# Minibinder mutations against a bacterial VapC family toxin

The starting design is a 72-residue minibinder that rests two helices against its target, a VapC family toxin from a bacterial type II toxin-antitoxin system. All structures and outcomes here are computed predictions, without experimental confirmation.

Target sequence: MNRFVLDCSLTMSWCFEDEKSPEGDSVLDGLIQEEREGIVPSLWRLEVVNVLNVAERRGRISTARSLLFLDFLVELPIIVDETPQDFKDILLLSKTYNLSAYDAAYLDLAARSQIPLATLDKKLKVAANDASVPLVNF

Starting binder sequence: SRERFREFFRVFAKMMADGKVDVHEMLDLLQSFRRNGLADVEAKIKSQVPNLSDEEIEDIGDVLVKMLADEQ

Folding the sequences together gives this model.
């Protein structure tokens, strides 16, 4: 199975028409065809919910549409890695690569699992390259 | 129900893989029929997702009818 770490920025590009991108669409196509499997840290679920909550408060999406998007995500081959991450490792990654703790958690998972990272976040892309963690190219 | 959404998704997954529909069109369609009901199902599907064959439109219509009937 062709595995990769999926971050929230790429996930949420599927939710909003104005964030649609060829890279995000290519990743989604691989998931829909079940040719690839996305691996996410447990915080990913909280980040997805938080993005939806902020978008709802700003009138960008309705609650009914948010629930439909979550139903859609549940059907994709996305596996939550429940292994606890060492928060000292997260802190060191965040400081070394100038990342938020959230982005460092994705980088840590990709590095530790030795699988590529899929992200639309420019800072996280730079950090992955600096850390020799491959980026998914679709 | 969750089982019905899975059937709906599977019908669309093949069409999404072929580039005929994207996730926004799929979700827009479902939300529209939940809001407005099933009148003129095939005509509304054709107008909202214009690249589909008549057979594909019928397949979507069938699963939408099943899904919304369960929600009563």
């Amino acid at each position: 199975m062709n595995r990769f770490v999926l971050d929230c920025s790429l996930t949420m590009s599927w939710c909003f028409e104005d964030e649609k991108s060829p890279e995000g669409d290519s990743v989604l196509d691989g998931l829909i065809q079940e040719e690839r499997e996305g691996i996410v840290p447990s915080l990913w679920r909280l980040e997805v919910v938080n993005v939806l909550n902020v978008a709802e408060r700003r009138g960008r999406i309705s609650t009914a549409r948010s629930l439909l998007f979550l139903d859609f995500l549940v059907e994709l081959p996305i596996i939550v890695d429940e292994t606890p991450q060492d928060f000292k490792d997260i802190l060191l990654l965040s400081k070394t690569y100038n990342l938020s703790a959230y982005d460092a958690a994705y980088l840590d998972l990709a590095a530790r699992s030795q699988i590529p990272l899929a992200t639309l976040d420019k800072k996280l892309k730079v950090a992955a390259n600096d850390a020799s963690v491959p980026l998914v190219n679709f | 129900s969750r089982e019905r959404f899975r059937e709906f998704f599977r019908v669309f997954a093949k069409m999404m893989a072929d580039g005929k529909v994207d996730v926004h069109e799929m979700l827009d369609l479902l939300q529209s029929f939940r809001r407005n009901g099933l009148a003129d199902v095939e005509a509304k599907i054709k107008s909202q997702v214009p690249n589909l064959s008549d057979e594909e439109i019928e397949d979507i219509g069938d699963v939408l009818v099943k899904m919304l009937a369960d929600e009563q």

On binder helix 1, Phe5 and Phe9 lie against target Phe72 and Glu75, Arg6 forms a salt bridge with that glutamate, and Met16 meets target Ile32. On binder helix 2, Val23, Met26, Leu27 and Leu30 together cover target Leu28, Leu68, Phe69 and Phe72. Binder His24 hydrogen-bonds to the backbone of target Trp14, while binder Asp28 and Gln31 engage target Arg65.

Every mutation is in the binder. Each variant is built on and compared with the parent, the best design up to that point.

## 1. p.Phe5Leu

The predicted effect of p.Phe5Leu on binding, judged against the parent, is a reduction. On helix 1, the binder's phenylalanine spans target Asp71, Phe72 and Glu75, whereas leucine reaches only Asp71. The smaller side chain is still hydrophobic but probably covers too little of the target helix. The starting design remains the parent.

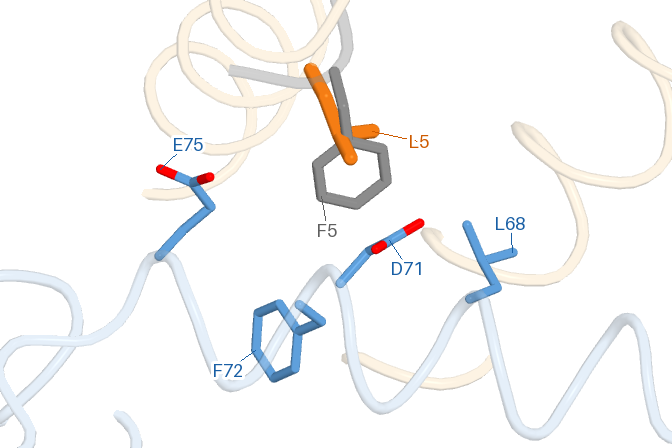
Close-up of p.Phe5Leu with target Leu68, Asp71, Phe72 and Glu75, showing the old side chain in gray, the new one in orange and target residues in blue. In every panel, a dashed line is a polar contact in that particular model; the text counts only contacts that most of the models share.

## 2. p.Ala13Glu + p.Met16Leu + p.His24Met

Predicted binding of p.Ala13Glu + p.Met16Leu + p.His24Met versus the parent is far weaker. In the parent, Ala13 grazes target Ile32, Met16 rests on it, and His24 bonds to the target backbone. The variant cannot be placed reliably on the target. A charge beside a hydrophobic residue or the loss of a polar ring could hurt, but the effects cannot be separated. The parent stays.

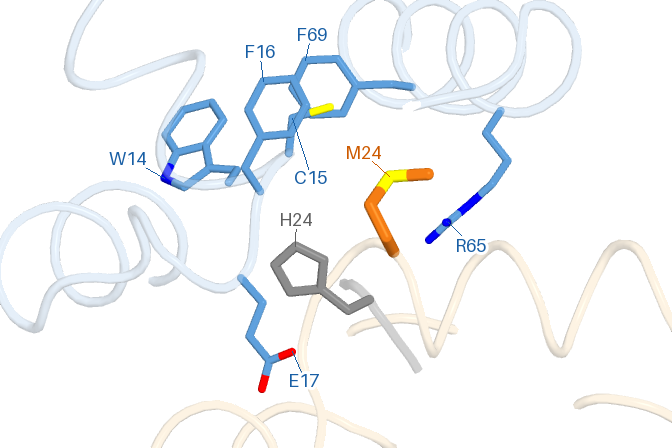
Close-up of p.His24Met with target Trp14, Cys15, Phe16, Glu17, Arg65 and Phe69.

## 3. p.Ala13Gly + p.Ala17Gly + p.Asp28Glu

After p.Ala13Gly + p.Ala17Gly + p.Asp28Glu, the binder is expected to hold the target much more loosely than the parent does. No dependable binding geometry emerges. The parent's alanines sit by target Ile32 and Gln33, and its Asp28 pairs with target Arg65. Two glycines may destabilize helix 1, and the longer acid may fit less well, though neither idea is tested alone. None is kept.

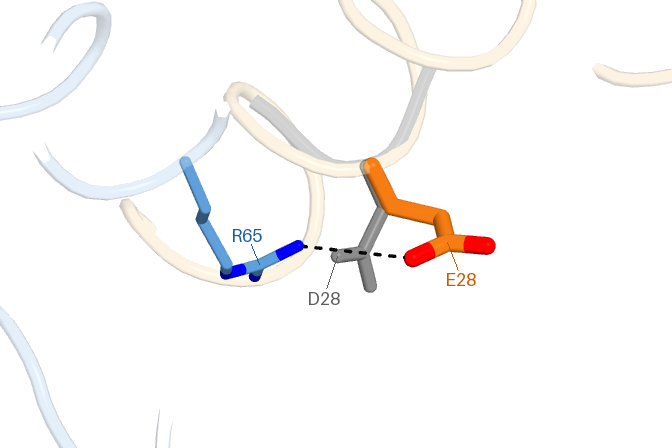
Close-up of p.Asp28Glu with target Arg65.

## 4. p.Arg2Ile + p.Arg6Tyr + p.Asp28His

Here p.Arg2Ile + p.Arg6Tyr + p.Asp28His is examined, and modelled binding is greatly diminished. Binder Arg2 only brushes target Glu75, but the other two mutations remove the charges behind salt bridges to target Glu75 and Arg65. That double loss is a plausible cause, although the variant's placement is too uncertain to show new contacts. The parent is unchanged.

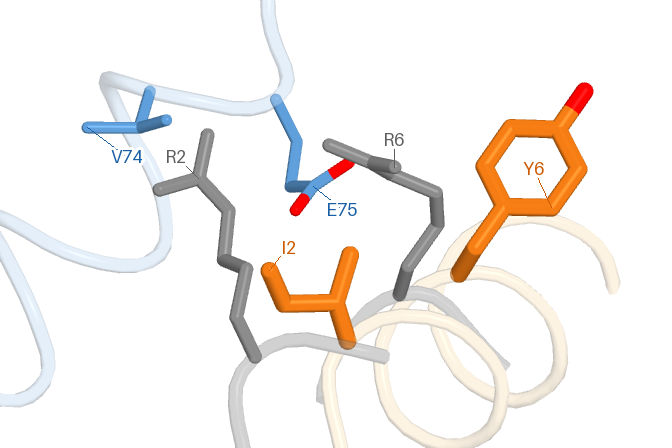
Close-up of p.Arg6Tyr and p.Arg2Ile with target Val74 and Glu75.

## 5. p.Phe12Trp

For p.Phe12Trp, predicted affinity improves over the parent. Neither ring at this helix 1 position makes lasting contact with the target. Elsewhere, binder Phe9 gains target Ile32, while binder Ala17, Val23 and Gln31 lose target Gln33, Leu28 and Leu68, respectively. These contacts do not explain the gain, which may reflect altered packing within the binder. This variant becomes the parent.

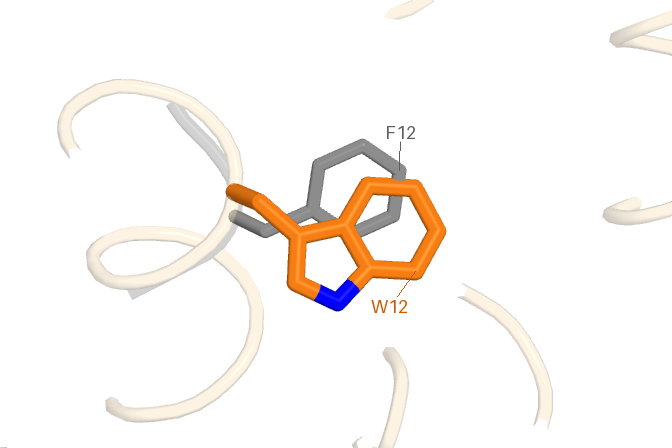
Close-up of p.Phe12Trp, with no target residue near enough to be drawn.

## 6. p.Phe9Leu

The sequence containing p.Phe9Leu is predicted to bind more loosely than the parent. The binder's phenylalanine on helix 1 links target Ile32, Phe72 and Glu75; leucine keeps only Phe72. Binder Gln31 also loses its hydrogen bond to target Ser62, and new contacts from binder Arg2, Asp22 and Val23 do not compensate. A broad ring seems better at bridging the target's helices, and Phe9 stays.

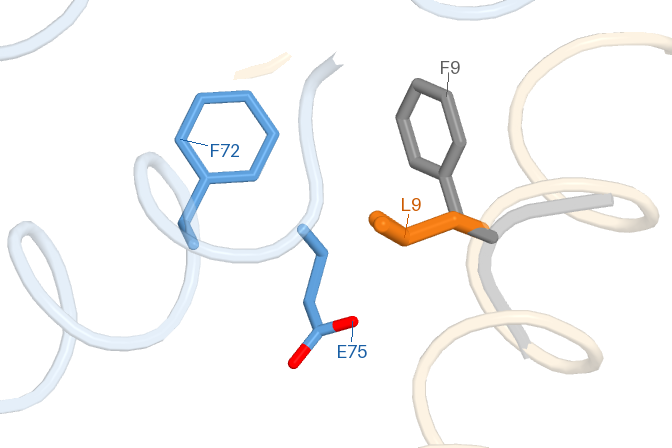
Close-up of p.Phe9Leu with target Phe72 and Glu75, the old binder laid onto the new pose.

## 7. p.His24Met

The computed effect of p.His24Met on binding, now made alone, is a large reduction from the parent. Histidine, early in helix 2, bonds to the backbone of target Trp14 and touches target Cys15, Phe16 and Glu17. Methionine lacks a comparable polar group and instead meets target Cys15, Arg65 and Phe69.

The binder shifts, and its Arg6 trades target Glu75 for target Glu34. A polar side chain at position 24 therefore appears to help fix the binder's orientation. The mutation is dropped.

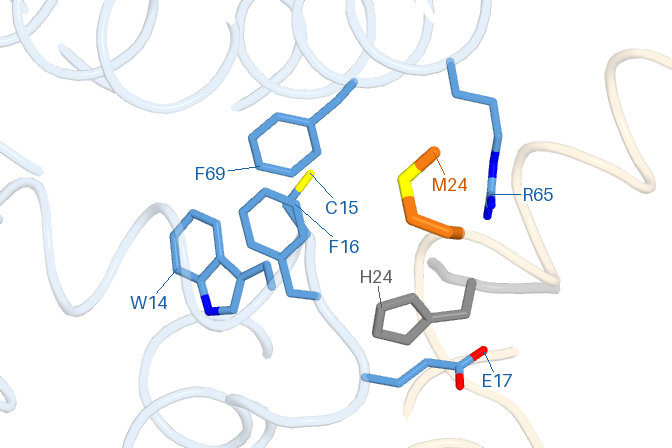
Close-up of p.His24Met with target Trp14, Cys15, Phe16, Glu17, Arg65 and Phe69.

## 8. p.Phe5Met

Against the parent, p.Phe5Met gives far weaker predicted binding. The ring's contacts with target Asp71, Phe72 and Glu75 all disappear, and flexible methionine finds no stable partner on the target. Together with variant 1, this suggests that the site needs a broad, rigid surface as well as hydrophobicity. Binder Phe5 is retained.

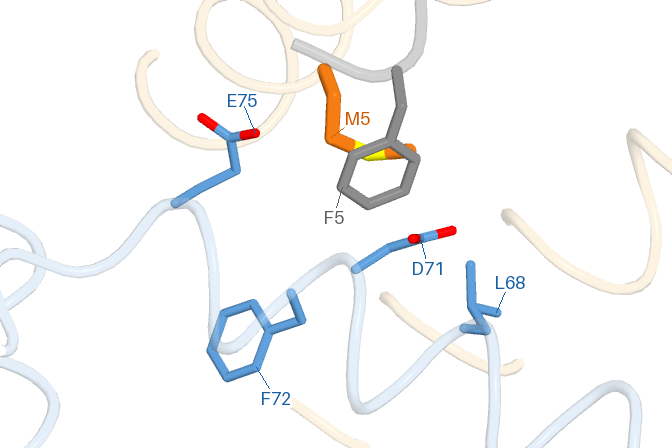
Close-up of p.Phe5Met with target Leu68, Asp71, Phe72 and Glu75.

## 9. p.Gln31Glu

After p.Gln31Glu, the binder is predicted to hold the target more tightly than the parent does. On helix 2, glutamine hydrogen-bonds to target Ser62 and Arg65. Glutamate, nearly identical in shape, keeps the Ser62 bond and forms a salt bridge with Arg65. Offering that arginine a second negative charge, alongside binder Asp28, probably accounts for the gain. The new parent carries Trp12 and Glu31.

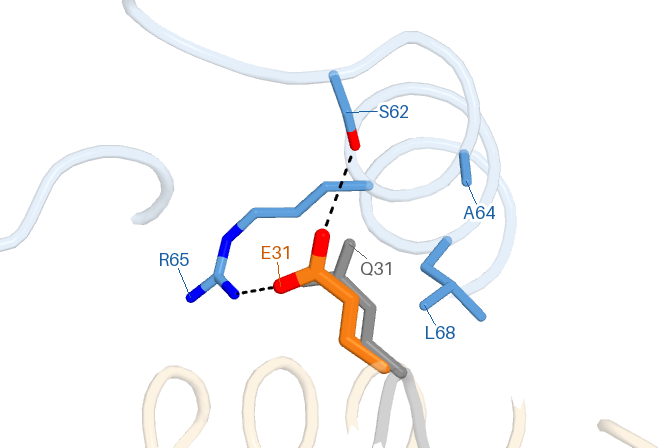
Close-up of p.Gln31Glu with target Ser62, Ala64, Arg65 and Leu68.

## 10. p.Met26Val + p.Leu30Glu + p.Arg34Ile

With p.Met26Val + p.Leu30Glu + p.Arg34Ile, modelled binding is sharply diminished. Along the parent's helix 2, Met26 leans on target Phe72, and Leu30 and Arg34 lie against target Leu68. The variant settles into no trustworthy arrangement. Shorter side chains and an acid facing leucine could all spoil this hydrophobic patch, but their shares are unknown. The parent stays.

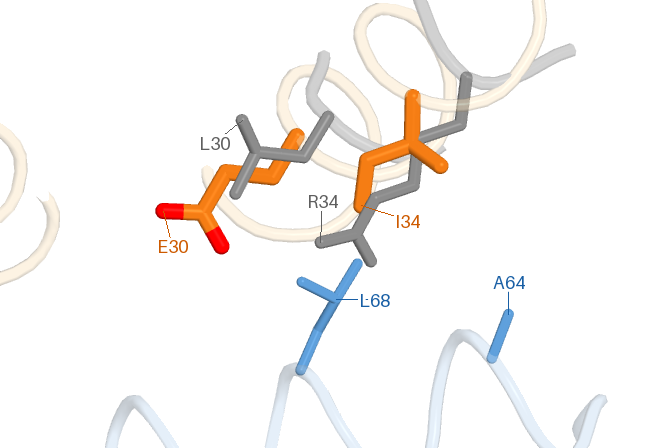
Close-up of p.Arg34Ile and p.Leu30Glu with target Ala64 and Leu68.

## 11. p.Arg6Glu + p.Met16Ser + p.Ala17Val

For p.Arg6Glu + p.Met16Ser + p.Ala17Val, predicted affinity declines steeply from the parent. Binder Glu6 puts a negative charge beside target Glu75, replacing a salt bridge with likely repulsion. Binder Ser16 scarcely reaches target Ile32, which methionine covered, while binder Val17 meets target Gln33. New contacts from binder Trp12 to target Ile32 and Phe72 do not rescue the combination, and it is dropped.

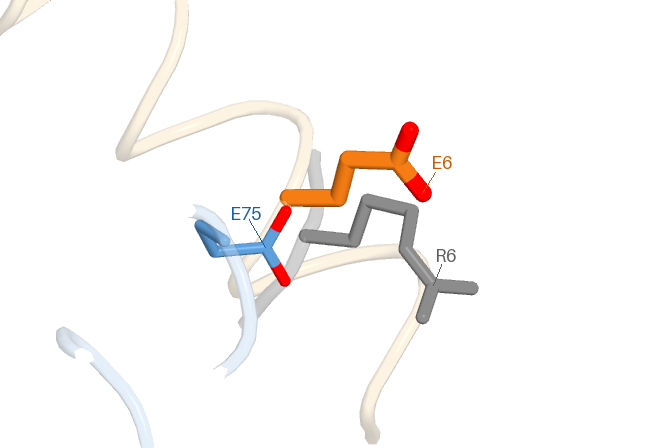
Close-up of p.Arg6Glu with target Glu75.

## 12. p.Ala17Val

The sequence containing only p.Ala17Val is expected to bind about as tightly as the parent. Alanine skims target Ile32 and Gln33; valine makes fuller contact with Gln33, while binder Phe9 loses target Ile32. This peripheral position seems tolerant, which points to the other two mutations as the source of the loss in variant 11. The parent keeps Ala17.

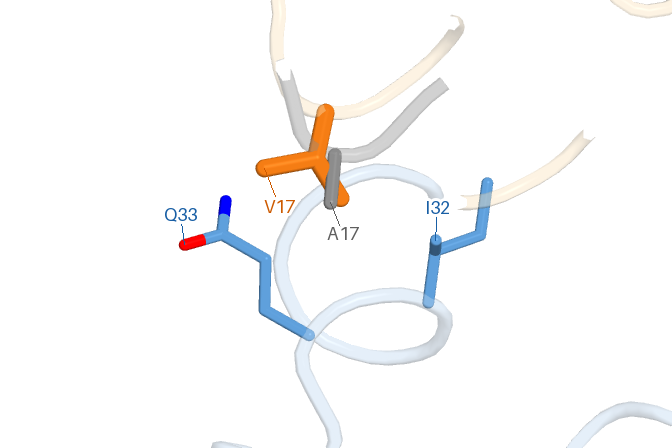
Close-up of p.Ala17Val with target Ile32 and Gln33.

## 13. p.Phe9Tyr + p.Glu31Thr + p.Arg34Trp

The predicted effect of p.Phe9Tyr + p.Glu31Thr + p.Arg34Trp on binding is a large reduction from the parent. Binder Tyr9 keeps target Phe72 and Glu75 but loses Ile32 and Leu76, perhaps because its hydroxyl suits those hydrophobic neighbors poorly. Binder Thr31 gives up the hydrogen bond to target Ser62 and the salt bridge to target Arg65. Binder Trp34 keeps target Leu68 and adds Ala64. No single cause is isolated, and none of the mutations is kept.

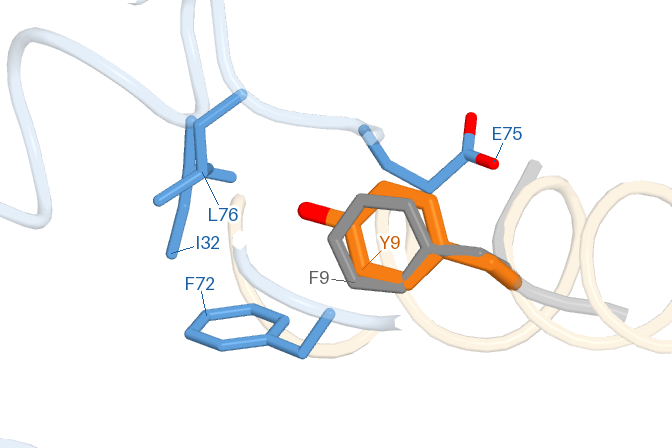
Close-up of p.Phe9Tyr with target Ile32, Phe72, Glu75 and Leu76.

## 14. p.Val23Trp

Computed binding of p.Val23Trp versus the parent is far weaker. At the start of binder helix 2, valine touches target Phe72. Tryptophan adds target Trp14, Cys15, Leu28 and Phe69, including a hydrogen bond to the Trp14 backbone. The added contacts do not explain the decline; the bulky ring may crowd a space better suited to valine. Binder Val23 stays.

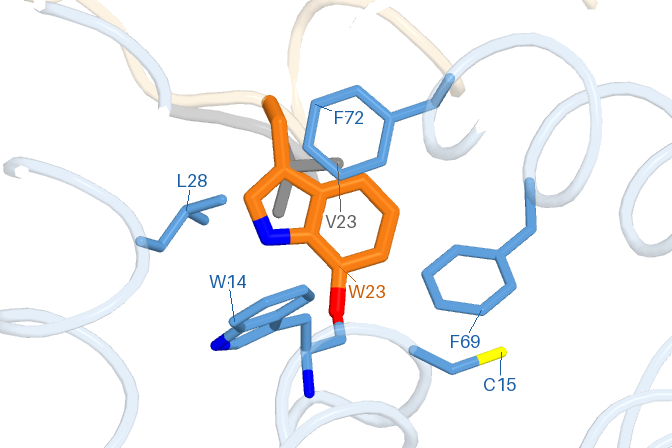
Close-up of p.Val23Trp with target Trp14, Cys15, Leu28, Phe69 and Phe72.

## 15. p.Arg6Trp

After p.Arg6Trp, the binder is predicted to hold the target much more loosely than the parent does. Tryptophan still lies against target Glu75, but the salt bridge is gone and no other contact changes. The positive charge therefore seems to be what matters, consistent with variants 4 and 11. Binder Arg6 is retained.

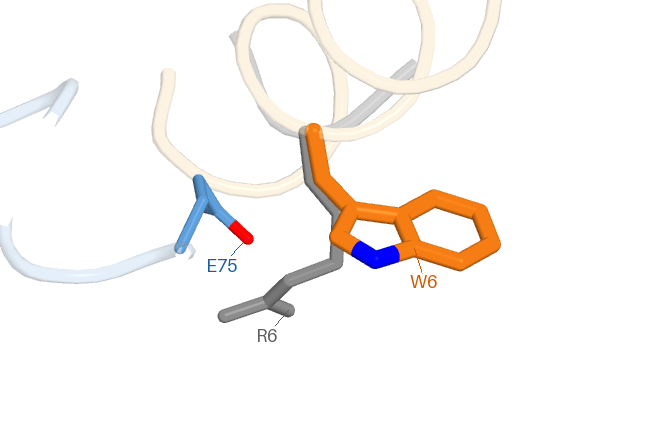
Close-up of p.Arg6Trp with target Glu75.

## 16. p.Leu30Ser

Here p.Leu30Ser is examined, and predicted binding is greatly diminished. Serine still touches target Leu68, and binder Phe5 and Val23 gain neighbors, so the contacts alone do not explain the result. A small polar side chain probably shields the target leucine less well, and serine also favors helices less than leucine does. The parent is unchanged.

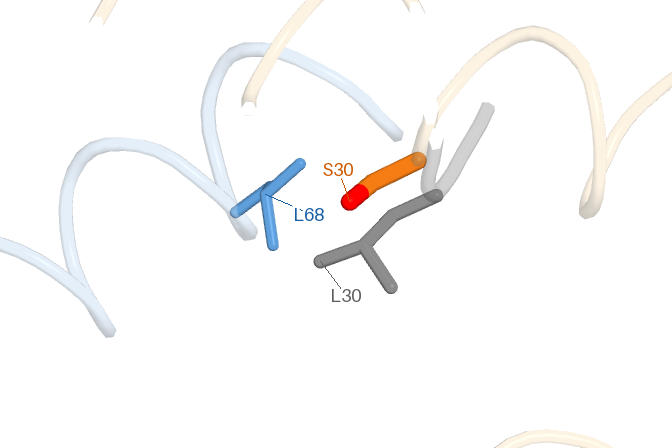
Close-up of p.Leu30Ser with target Leu68.

## 17. p.Val23Met

For p.Val23Met, predicted affinity declines from the parent. Methionine extends beyond target Phe72 to Trp14 and Phe69, while binder Asp22 loses its salt bridge to target Lys20. The penalty is milder than with tryptophan, as expected if this site has limited room and methionine crowds it less. The mutation is dropped.

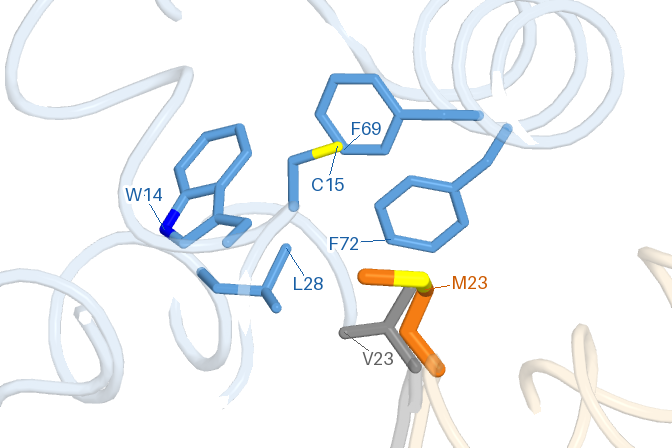
Close-up of p.Val23Met with target Trp14, Cys15, Leu28, Phe69 and Phe72.

## 18. p.His24Gln + p.Leu30Ile + p.Gln48His

The sequence containing p.His24Gln + p.Leu30Ile + p.Gln48His is predicted to bind more tightly than the parent. In this parent, His24 rests against target Cys15, Phe16 and Glu17. Glutamine, whose amide both donates and accepts hydrogen bonds, bonds to the backbone of target Trp14 and Cys15 and to target Arg65.

Binder Ile30 preserves the contact with target Leu68, which binder Phe5 now also reaches. Position 48, on binder helix 3, has no persistent target contact before or after. The new hydrogen bonds are a plausible source of the gain, but no mutation is isolated. All three are carried forward.

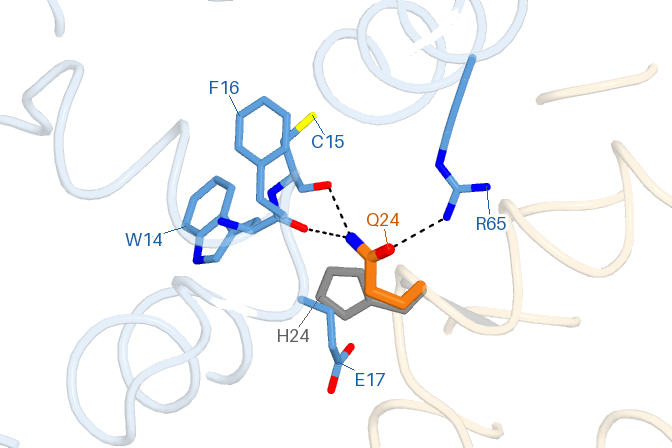
Close-up of p.His24Gln with target Trp14, Cys15, Phe16, Glu17 and Arg65.

## The resulting design

The best design overall is variant 18, carrying p.Phe12Trp + p.His24Gln + p.Leu30Ile + p.Gln31Glu + p.Gln48His. Its interface is modelled with confidence, and its predicted binding is far better than that of the starting design.

Final binder sequence: SRERFREFFRVWAKMMADGKVDVQEMLDLIESFRRNGLADVEAKIKSHVPNLSDEEIEDIGDVLVKMLADEQ

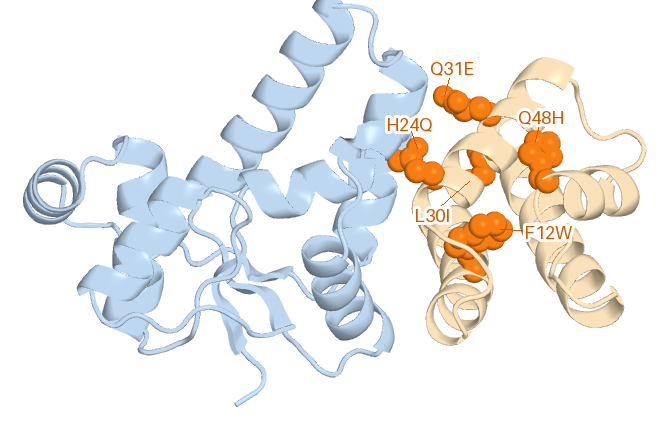
The whole final complex, with the target in pale blue, the binder in pale orange and side chains that differ from the start as orange spheres.

## What this target wants from a binder

The predictions favor close hydrophobic coverage of target Ile32, Leu68 and Phe72. On the binder, that means phenylalanine at positions 5 and 9, compact valine at 23, and leucine or isoleucine at 30, with Met16, Met26 and Leu27 completing the surface. Tryptophan at binder position 12 is also favored, apparently indirectly.

Around this patch, they favor complementary polar groups: binder Arg6 opposite target Glu75, binder Asp28 and Glu31 opposite target Arg65, and a hydrogen-bonding side chain such as glutamine at binder position 24, facing the backbone of target Trp14 and Cys15.

The predictions disfavor replacing either phenylalanine with an aliphatic side chain, removing the positive charge at binder position 6, putting methionine at 24 or serine at 30, and enlarging position 23, where extra contacts come with weaker modelled binding.